The target was an antiterminator Q family protein from Aeromonadaceae, and the chain used here may be only one domain of it. Proteins of this family let RNA polymerase read through transcription terminators.

Target sequence: MNVKHLLQNWGNWSRCRIGTEYPPVALGMVDAVRWSQNSLDLTFTDEIALAVDRSVAELKNFEGEGRNLHYLLKHYYVSCYSCRYLSEVYNCRPDRISRELARAEMWVAARLHSDPLVRVA

The binder was a nanobody, numbered sequentially along the chain shown.

Starting binder sequence: QVQLQESGGGSVQAGGSLTLSCAASGYPFRLFNAGWFRQAPGKENEGVAAISPSGGSTTYADSVKGRFTISRDNAKDTVYLRMNSLKPEDTAIYYCASGDIYLETPDDVDYWGQGTQVTVSS

This is the structural model for those sequences.
């Protein structure tokens, strides 16, 4: 299971678990495909979800960029904001958002690779 | 970088009203929860109110329900706390907060303001 799939399932799990506020429905604010997807992966257990959640939380503890990357993952995967909308609110180009998102994903993938509860290829 | 600046504190007699404001800068405020905490002399920091990024969800401490109203204006990057029917027990330093906010766990808050004093006299 790749890290994008794990994070997508983690986002779905997070929205269901604690009543996460749904983003306002406005033009370009959310990625409608990701928001409307009913991803029910039966192999994505609560145990795996908690391991992913812990990995995303640990990113916050890295000095410098870590807190920003942590929140970028939450905005993208839990709130399902589009890269276009994120580039507007962060006042940067959309490709900068994509690159920073990829950096955060790689960090989580590396963390999960060493986690015995999660098998990341 | 991230700045949260409170204003609107002061002294008022019991039964009075005050509105606190907190201006945010240095981060995309409209994507974050915002809230208010307070600390009275000799007491632990306690959560007062929190509001979701869109303003669609609010939470209050039991001690302030029905008297305090939290709101936000994302066009101005500002969160407000309107305090009515003030009691001497409301006397505290009030802190603006942002990030992951749970009123029961102040230690989890990412961003803090410098605080504004509210004094309610009998």
């Amino acid at each position: 299971m790749n890290v994008k799939h794990l994070l997508q399932n983690w986002g779905n799990w997070s929205r269901c678990r604690i009543g996460t506020e749904y983003p306002p429905v406005a033009l370009g604010m959310v990625d409608a495909v990701r928001w409307s997807q009913n991803s029910l992966d039966l192999t994505f257990t609560d145990e795996i979800a908690l391991a992913v959640d812990r990995s995303v939380a640990e990113l916050k503890n890295f000095e410098g960029e870590g807190r920003n990357l942590h929140y970028l993952l939450k905005h993208y995967y839990v709130s399902c904001y589009s890269c276009r909308y994120l580039s507007e609110v962060y006042n940067c180009r959309p490709d900068r958002i994509s690159r920073e998102l990829a950096r955060a994903e790689m960090w989580v993938a590396a963390r999960l690779h060493s986690d015995p509860l999660v098998r990341v290829a | 970088q991230v700045q949260l600046q409170e204003s609107g504190g002061g002294s008022v007699q019991a039964g009075g009203s005050l509105t606190l404001s907190c201006a945010a800068s240095g981060y995309p405020f409209r994507l974050f929860n915002a809230g208010w905490f307070r600390q009275a002399p000799g007491k632990e920091n306690e959560g007062v109110a929190a509001i979701s990024p869109s303003g669609g969800s609010t939470t209050y401490a039991d001690s302030v329900k029905g008297r305090f109203t939290i709101s936000r204006d994302n066009a101005k990057d500002t969160v407000y706390l309107r305090m009515n029917s003030l009691k001497p027990e409301d006397t505290a330093i009030y802190y603006c907060a942002s990030g992951d906010i749970y009123l029961e766990t102040p230690d989890d808050v990412d961003y803090w303001g410098q605080g504004t004093q509210v004094t309610v006299s009998s």

The site on the target was largely helical and mixed in character. Tyr71, His75, Tyr85, Val89 and Tyr90 offered an aromatic and greasy surface, Lys60, Arg67 and Lys74 supplied positive charge, and Glu21 lay in a nearby loop. In the starting pose, binder residues Pro28, Arg30, Leu31 and Phe32 covered the greasy part. Ser52 and Ser54 hydrogen-bonded to Glu21, while Asp100 and Asp110 formed salt bridges with the lysines and Arg67. All structures and outcomes here are computer predictions, with binding judged by a model's own interface score; nothing was measured.

The first candidate carried Leu31Ile in CDR1, and it scored far above the starting design. Both side chains lay against the same target residues, His75, Tyr81, Tyr85 and Val89. The two are equally greasy and equal in size, differing only in branching, so the contacts do not explain the gain. Ile31 became part of the baseline.

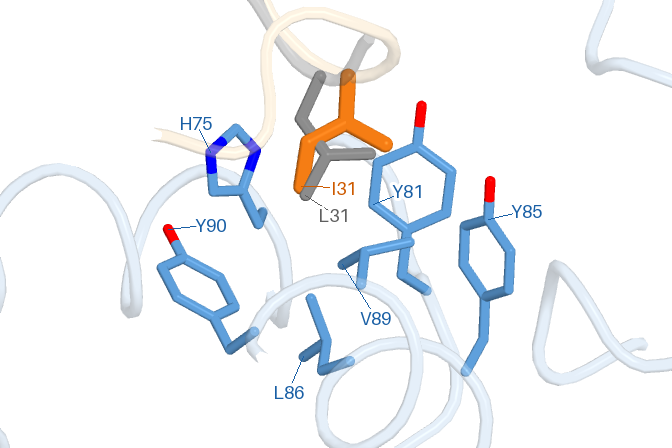
Leu31Ile, with the old side chain in gray, the new one in orange and target residues including His75, Tyr85 and Val89 in blue. In every panel, a dashed line is a polar contact in that particular model; the discussion ignores those that don't recur across predictions.

The next candidate combined Ile31Val, Ser57Ala and Asp108Thr, and was inferior to the baseline by the score. Val31 kept the neighbors of Ile31, Ala57 sat closer to target Glu21 than Ser57 had, and position 108 stayed at the fringe near Lys60. The smaller Val31 may have filled the greasy site less well, but the replacements were not separated. The baseline stood.

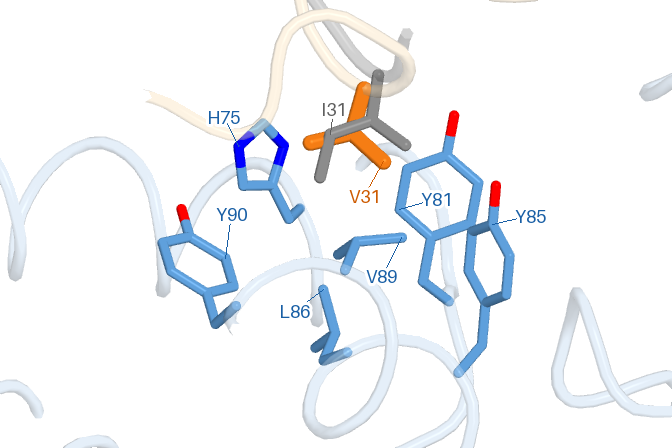
Ile31Val beside target residues His75, Tyr81, Tyr85 and Val89.

Ser57Ala was then paired with Thr105Ser, and the pair was predicted to be harmless, scoring level with the baseline. Residue 57 remained at the edge of the interface near target Glu21, and residue 105 had no lasting contact before or after. Asp110 gained a backbone hydrogen bond to target Arg67, without visible benefit to the score. The baseline was unchanged.

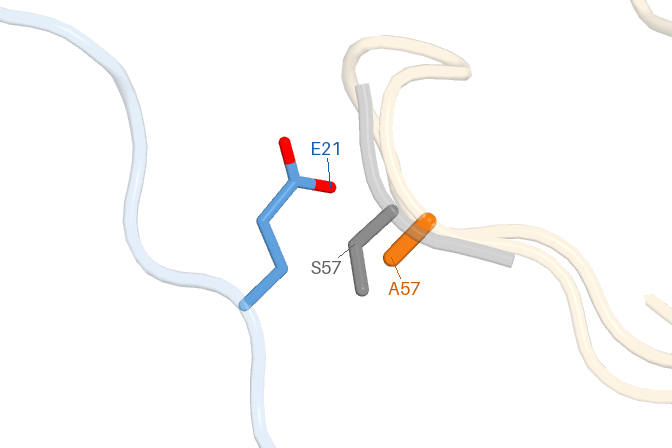
Ser57Ala near target Glu21.

Asp108Glu, tested alone in CDR3, made no real difference to the score. The replacement kept the negative charge and added length, yet residue 108 still only grazed target Lys60. A peripheral contact of this kind probably had little to lose. The baseline was retained.

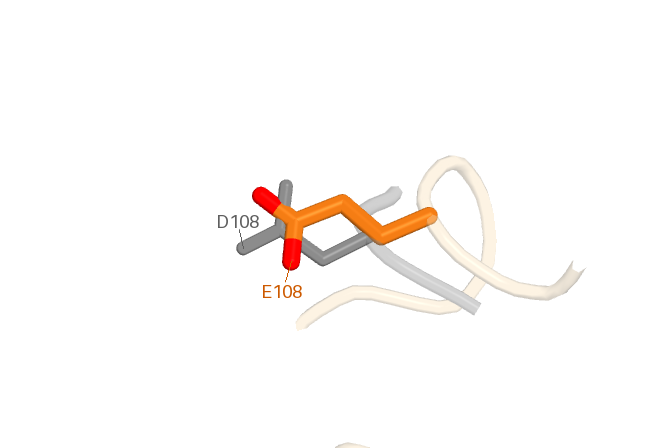
Asp108Glu, with no target residue close enough to be drawn.

In CDR2, Ser54Met also scored about level with the baseline. Ser54 had bonded to target Glu21 through both its backbone and its side chain; Met54 kept only the backbone bond. Methionine cannot replace the serine hydroxyl's hydrogen bond, but its loss was predicted to cost little here. The baseline did not change.

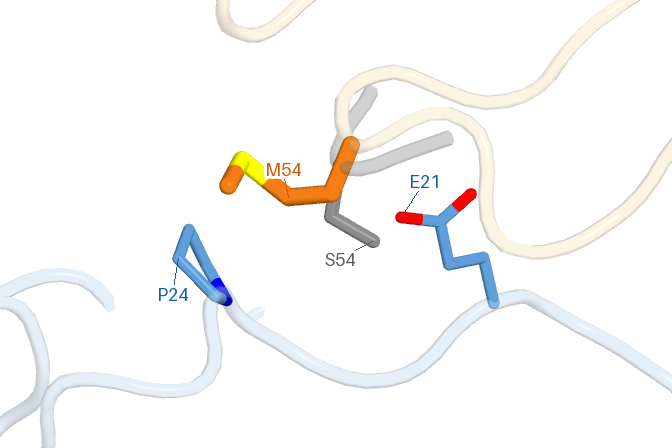
Ser54Met beside target residues Glu21 and Pro24.

Ser57Thr was another replacement predicted to be harmless, neither raising nor lowering the score appreciably. Threonine kept the hydroxyl and added a methyl group, but it made only the same marginal contact with target Glu21. The baseline kept Ser57.

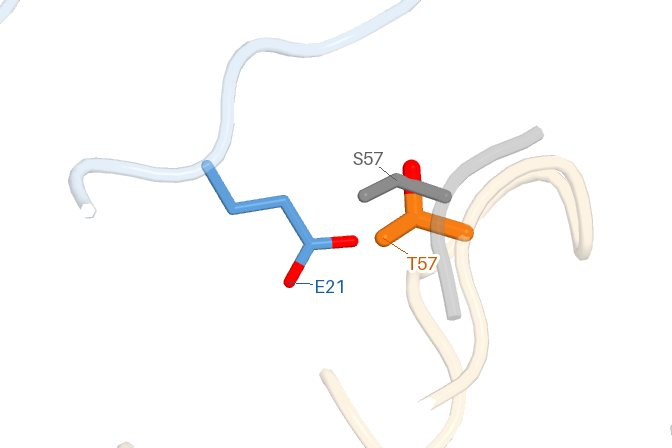
Ser57Thr near target Glu21.

The candidate with Ile31Lys was predicted to be strongly harmful, scoring far below the baseline. Ile31 had rested against His75, Tyr81, Tyr85 and Val89 of the target, whereas the lysine variant gave no pose trustworthy enough to read contacts from. A likely reason is that a charged side chain was poorly suited to this greasy, aromatic surface. Ile31 stayed.

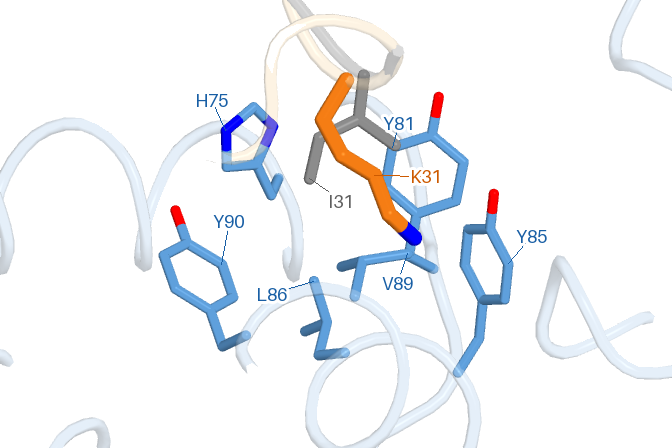
Ile31Lys, laid onto the earlier design's pose, with target residues His75, Tyr81, Tyr85 and Val89.

One position earlier, Arg30Tyr likewise scored far below the baseline. Arg30 had lightly touched target residues Tyr85, Glu88 and Val89; Tyr30 leaned more firmly on Val89, and Ser52 gained contact with target Pro23. These additions did not rescue the score. Losing a positive charge near the acidic Glu88 may have contributed. Arg30 remained in the baseline.

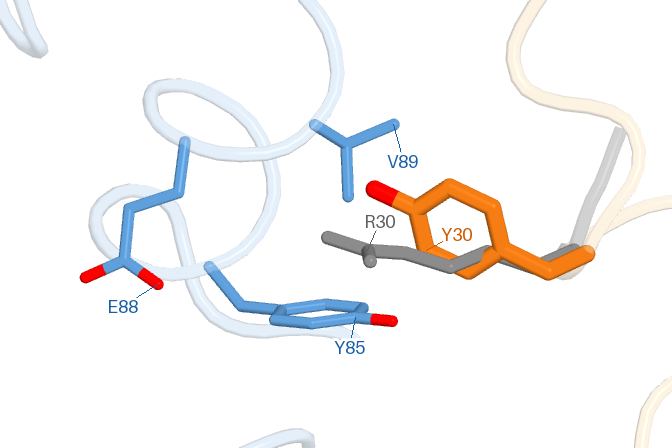
Arg30Tyr beside target residues Tyr85, Glu88 and Val89.

Gly99Ala and Tyr111Arg, both in CDR3, were tried together and proved far inferior by the score. Previously, Gly99 had lightly touched target Tyr71, and Tyr111 had lain against Arg67 and Tyr71. The new pose was too uncertain to interpret. Placing Arg111 near the target's own Arg67 could have caused charge repulsion, though the share due to Ala99 is unknown. Neither replacement was kept.

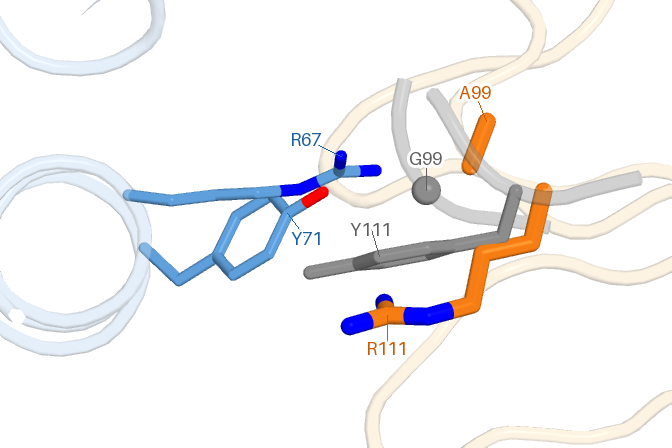
Tyr111Arg and Gly99Ala near target residues Arg67 and Tyr71.

A candidate joining Ser54Met, Ser57Ala and Thr105Ser scored about the same as the baseline. Met54 kept its backbone hydrogen bond to target Glu21, gave up the side-chain bond, and gained contact with Glu21 and Pro24. Residue 57 stayed marginal and residue 105 remained away from the target. The greasy contact may have offset the lost polar one. The baseline was not altered.

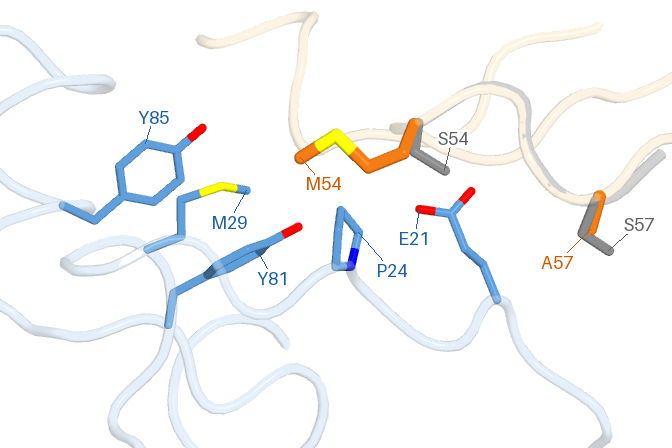
Ser54Met and Ser57Ala near target residues Glu21, Pro24 and Tyr81.

Ile31Tyr returned to the CDR1 site and scored far below the baseline. The contacts of Ile31 with target residues His75, Tyr81, Tyr85 and Val89 could not be compared with new ones, because the model did not place the variant reliably. Tyrosine's bulk was perhaps too great for the space isoleucine had filled. Ile31 was kept again.

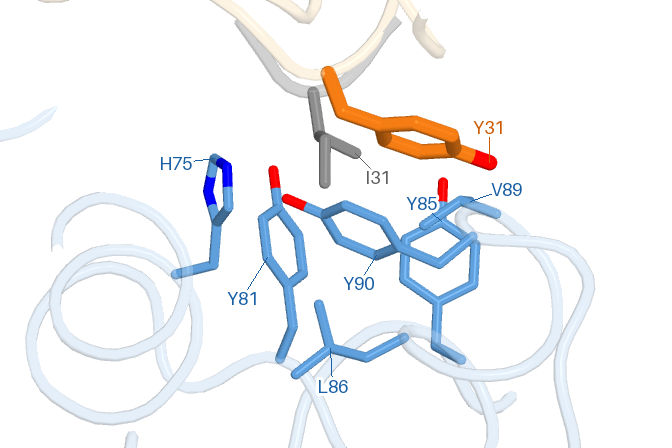
Ile31Tyr, laid onto the earlier design's pose, with target residues His75, Tyr81, Tyr85 and Val89.

Gly55Phe came with Ser57Gly, and this CDR2 pair scored below the baseline. Gly55 had brushed target Glu21; Phe55 brushed Pro23 instead, and Gly57 lost the slight contact Ser57 had made with Glu21. The large aromatic ring evidently found little surface to cover, but the two effects cannot be divided. The baseline carried on unchanged.

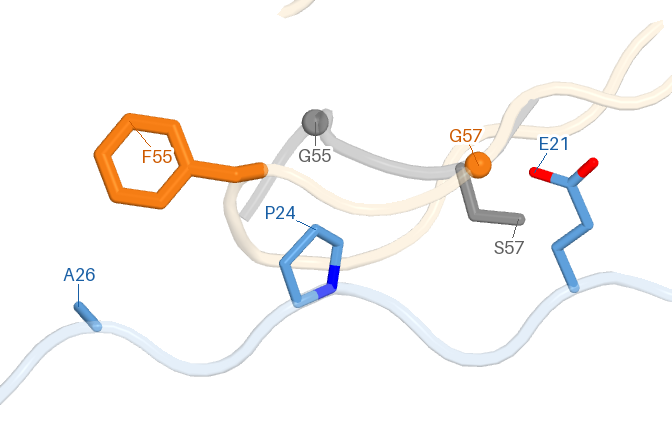
Gly55Phe and Ser57Gly, with the old binder laid onto the new pose, near target residues Glu21, Pro24 and Ala26.

With Pro28Val, the candidate was predicted to be strongly harmful. Pro28 had rested against target residues Val89 and Tyr90, and the variant had no dependable pose. Valine is also greasy, so loss of greasy character does not account for the drop, and the contacts offer no clear reason. Pro28 was retained.

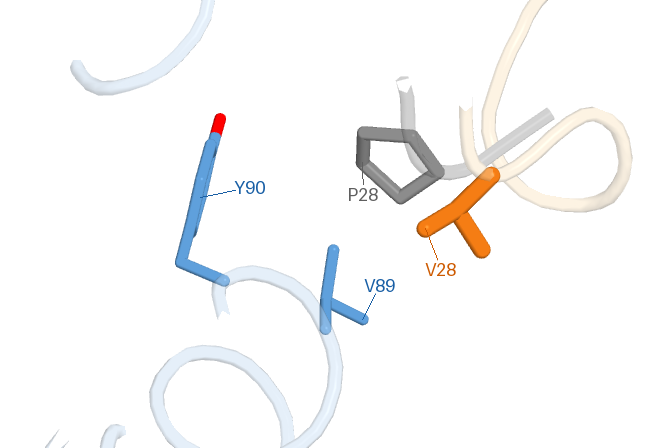
Pro28Val near target residues Val89 and Tyr90.

Pro53Ser, Ser54Met and Ser57Gly were then combined in CDR2, and the candidate scored above the baseline, a plain gain. Ser53 hydrogen-bonded to target Tyr81, while Met54 gave up its bonds to Glu21 and settled against Val30, Ser79 and Tyr81. Gly57 stayed marginal. Elsewhere, Arg30 bonded to target Tyr85 and the backbone of Ile31 to His75, although Tyr111 lost its contact with Arg67. The new polar and greasy contacts with the target plausibly helped, but no single replacement can claim the gain. All three entered the baseline.

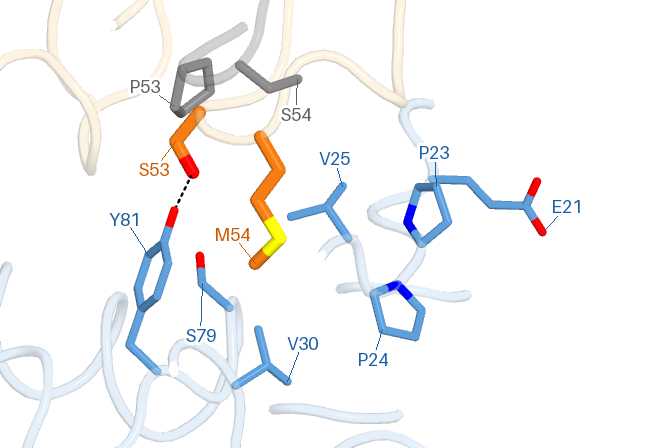
Ser54Met and Pro53Ser among target residues Glu21, Val30, Ser79 and Tyr81.

Ile101Val and Tyr111Met, a CDR3 pair, were together predicted to be helpful, again scoring plainly above the baseline. Val101 made a faint contact with target Ile18, where Ile101 had made none that lasted; Met111 gave up the slight touch of Tyr111 on Arg67. A backbone-to-backbone hydrogen bond also appeared between Thr58 and target Ile18. These small changes do not clearly explain the gain or show which replacement mattered. Both were carried forward.

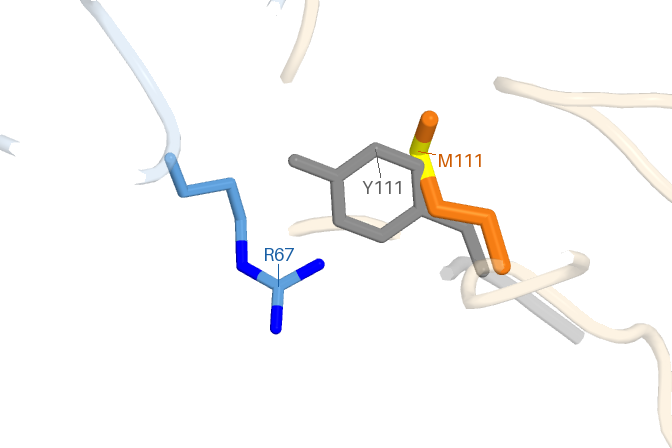
Tyr111Met near target Arg67.

Ile31Tyr was tested again on this updated baseline, and was once more far inferior by the score. Ile31 now lay against His75, Tyr81, Val89 and Tyr90 of the target, with a backbone hydrogen bond to His75. The tyrosine variant again lacked a reliable pose, consistent with too much bulk at this site. The baseline held.

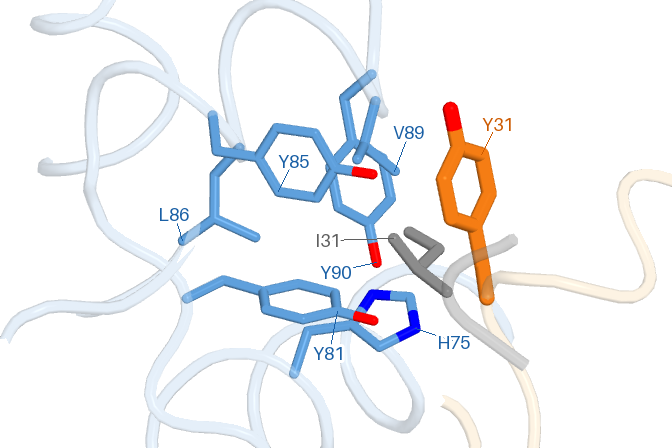
Ile31Tyr beside target residues His75, Tyr81, Val89 and Tyr90.

Tyr102Phe, in CDR3, scored far below the baseline. Tyr102 had lain against target Arg17 and hydrogen-bonded to Lys74; Phe102 moved to Ile18 and lost that bond. Arg30 also lost its bond to target Tyr85, and Asn33 and Ala50 their contacts with Ile18. Phenylalanine lacks the tyrosine hydroxyl, which probably accounts for the missing bond to Lys74. Tyr102 stayed.

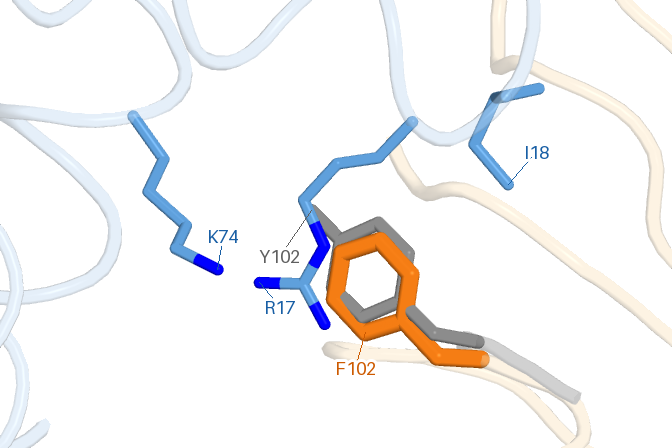
Tyr102Phe near target residues Arg17, Ile18 and Lys74.

Tyr102Gln was paired with Thr105Val, and the candidate scored far below the baseline. Gln102 kept no lasting contact with the target, giving up both Arg17 and Lys74, and Val105 lost a faint touch on Arg17. The same losses at Arg30, Asn33 and Ala50 recurred. Glutamine is polar but has no aromatic ring, which may be why it could not stand in for tyrosine, though Val105 may have contributed. Neither replacement was adopted.

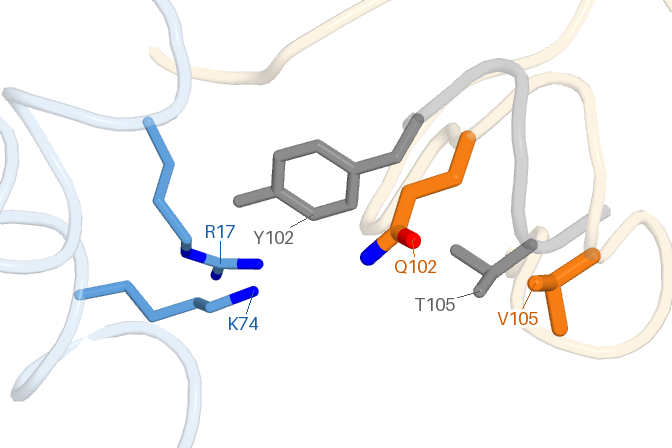
Tyr102Gln and Thr105Val near target residues Arg17 and Lys74.

The best design overall was therefore the baseline carrying Leu31Ile, Pro53Ser, Ser54Met, Ser57Gly, Ile101Val and Tyr111Met, which scored far above the starting binder.

Final binder sequence: QVQLQESGGGSVQAGGSLTLSCAASGYPFRIFNAGWFRQAPGKENEGVAAISSMGGGTTYADSVKGRFTISRDNAKDTVYLRMNSLKPEDTAIYYCASGDVYLETPDDVDMWGQGTQVTVSS

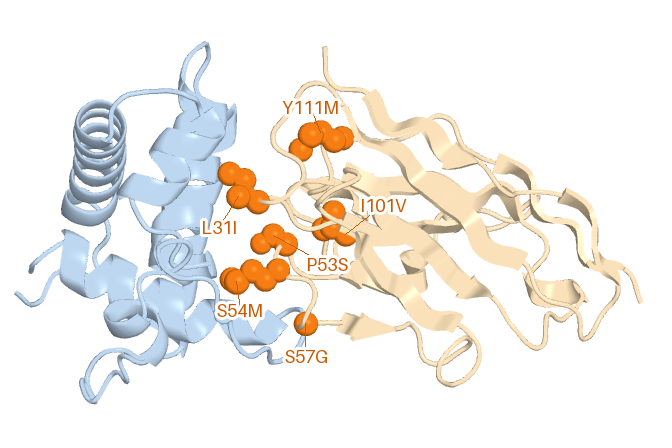
The whole final complex, with the target in pale blue, the binder in pale orange and the side chains that differ from the start as orange spheres.

The predictions favored a binder that matched each part of this mixed surface. At position 31, against the target's His75, Tyr81 and Val89, they favored isoleucine: leucine scored well below it, lysine and tyrosine failed badly, and valine appeared only in a weaker combination. Pro28 and Arg30 were best left alone, given the one replacement tried at each. Tyr102 seemed to need both its ring and its hydroxyl, facing Arg17 and Lys74. Asp100, Glu104 and Asp110 formed salt bridges with the target's basic residues in the final model; they were never varied, so keeping them acidic is advice from contacts alone.

In CDR2, Ser53 and Met54 suited Tyr81 and the greasy surface around Val30 when introduced with Gly57, whereas Met54 alone brought no gain. Position 57 tolerated threonine, and position 108 tolerated glutamate. Met111 was favorable only alongside Val101. The clearest things to avoid were charge or excess bulk at position 31 and loss of tyrosine at 102. Phenylalanine at 55 and arginine at 111 also looked unpromising, though each was tested only with a second replacement.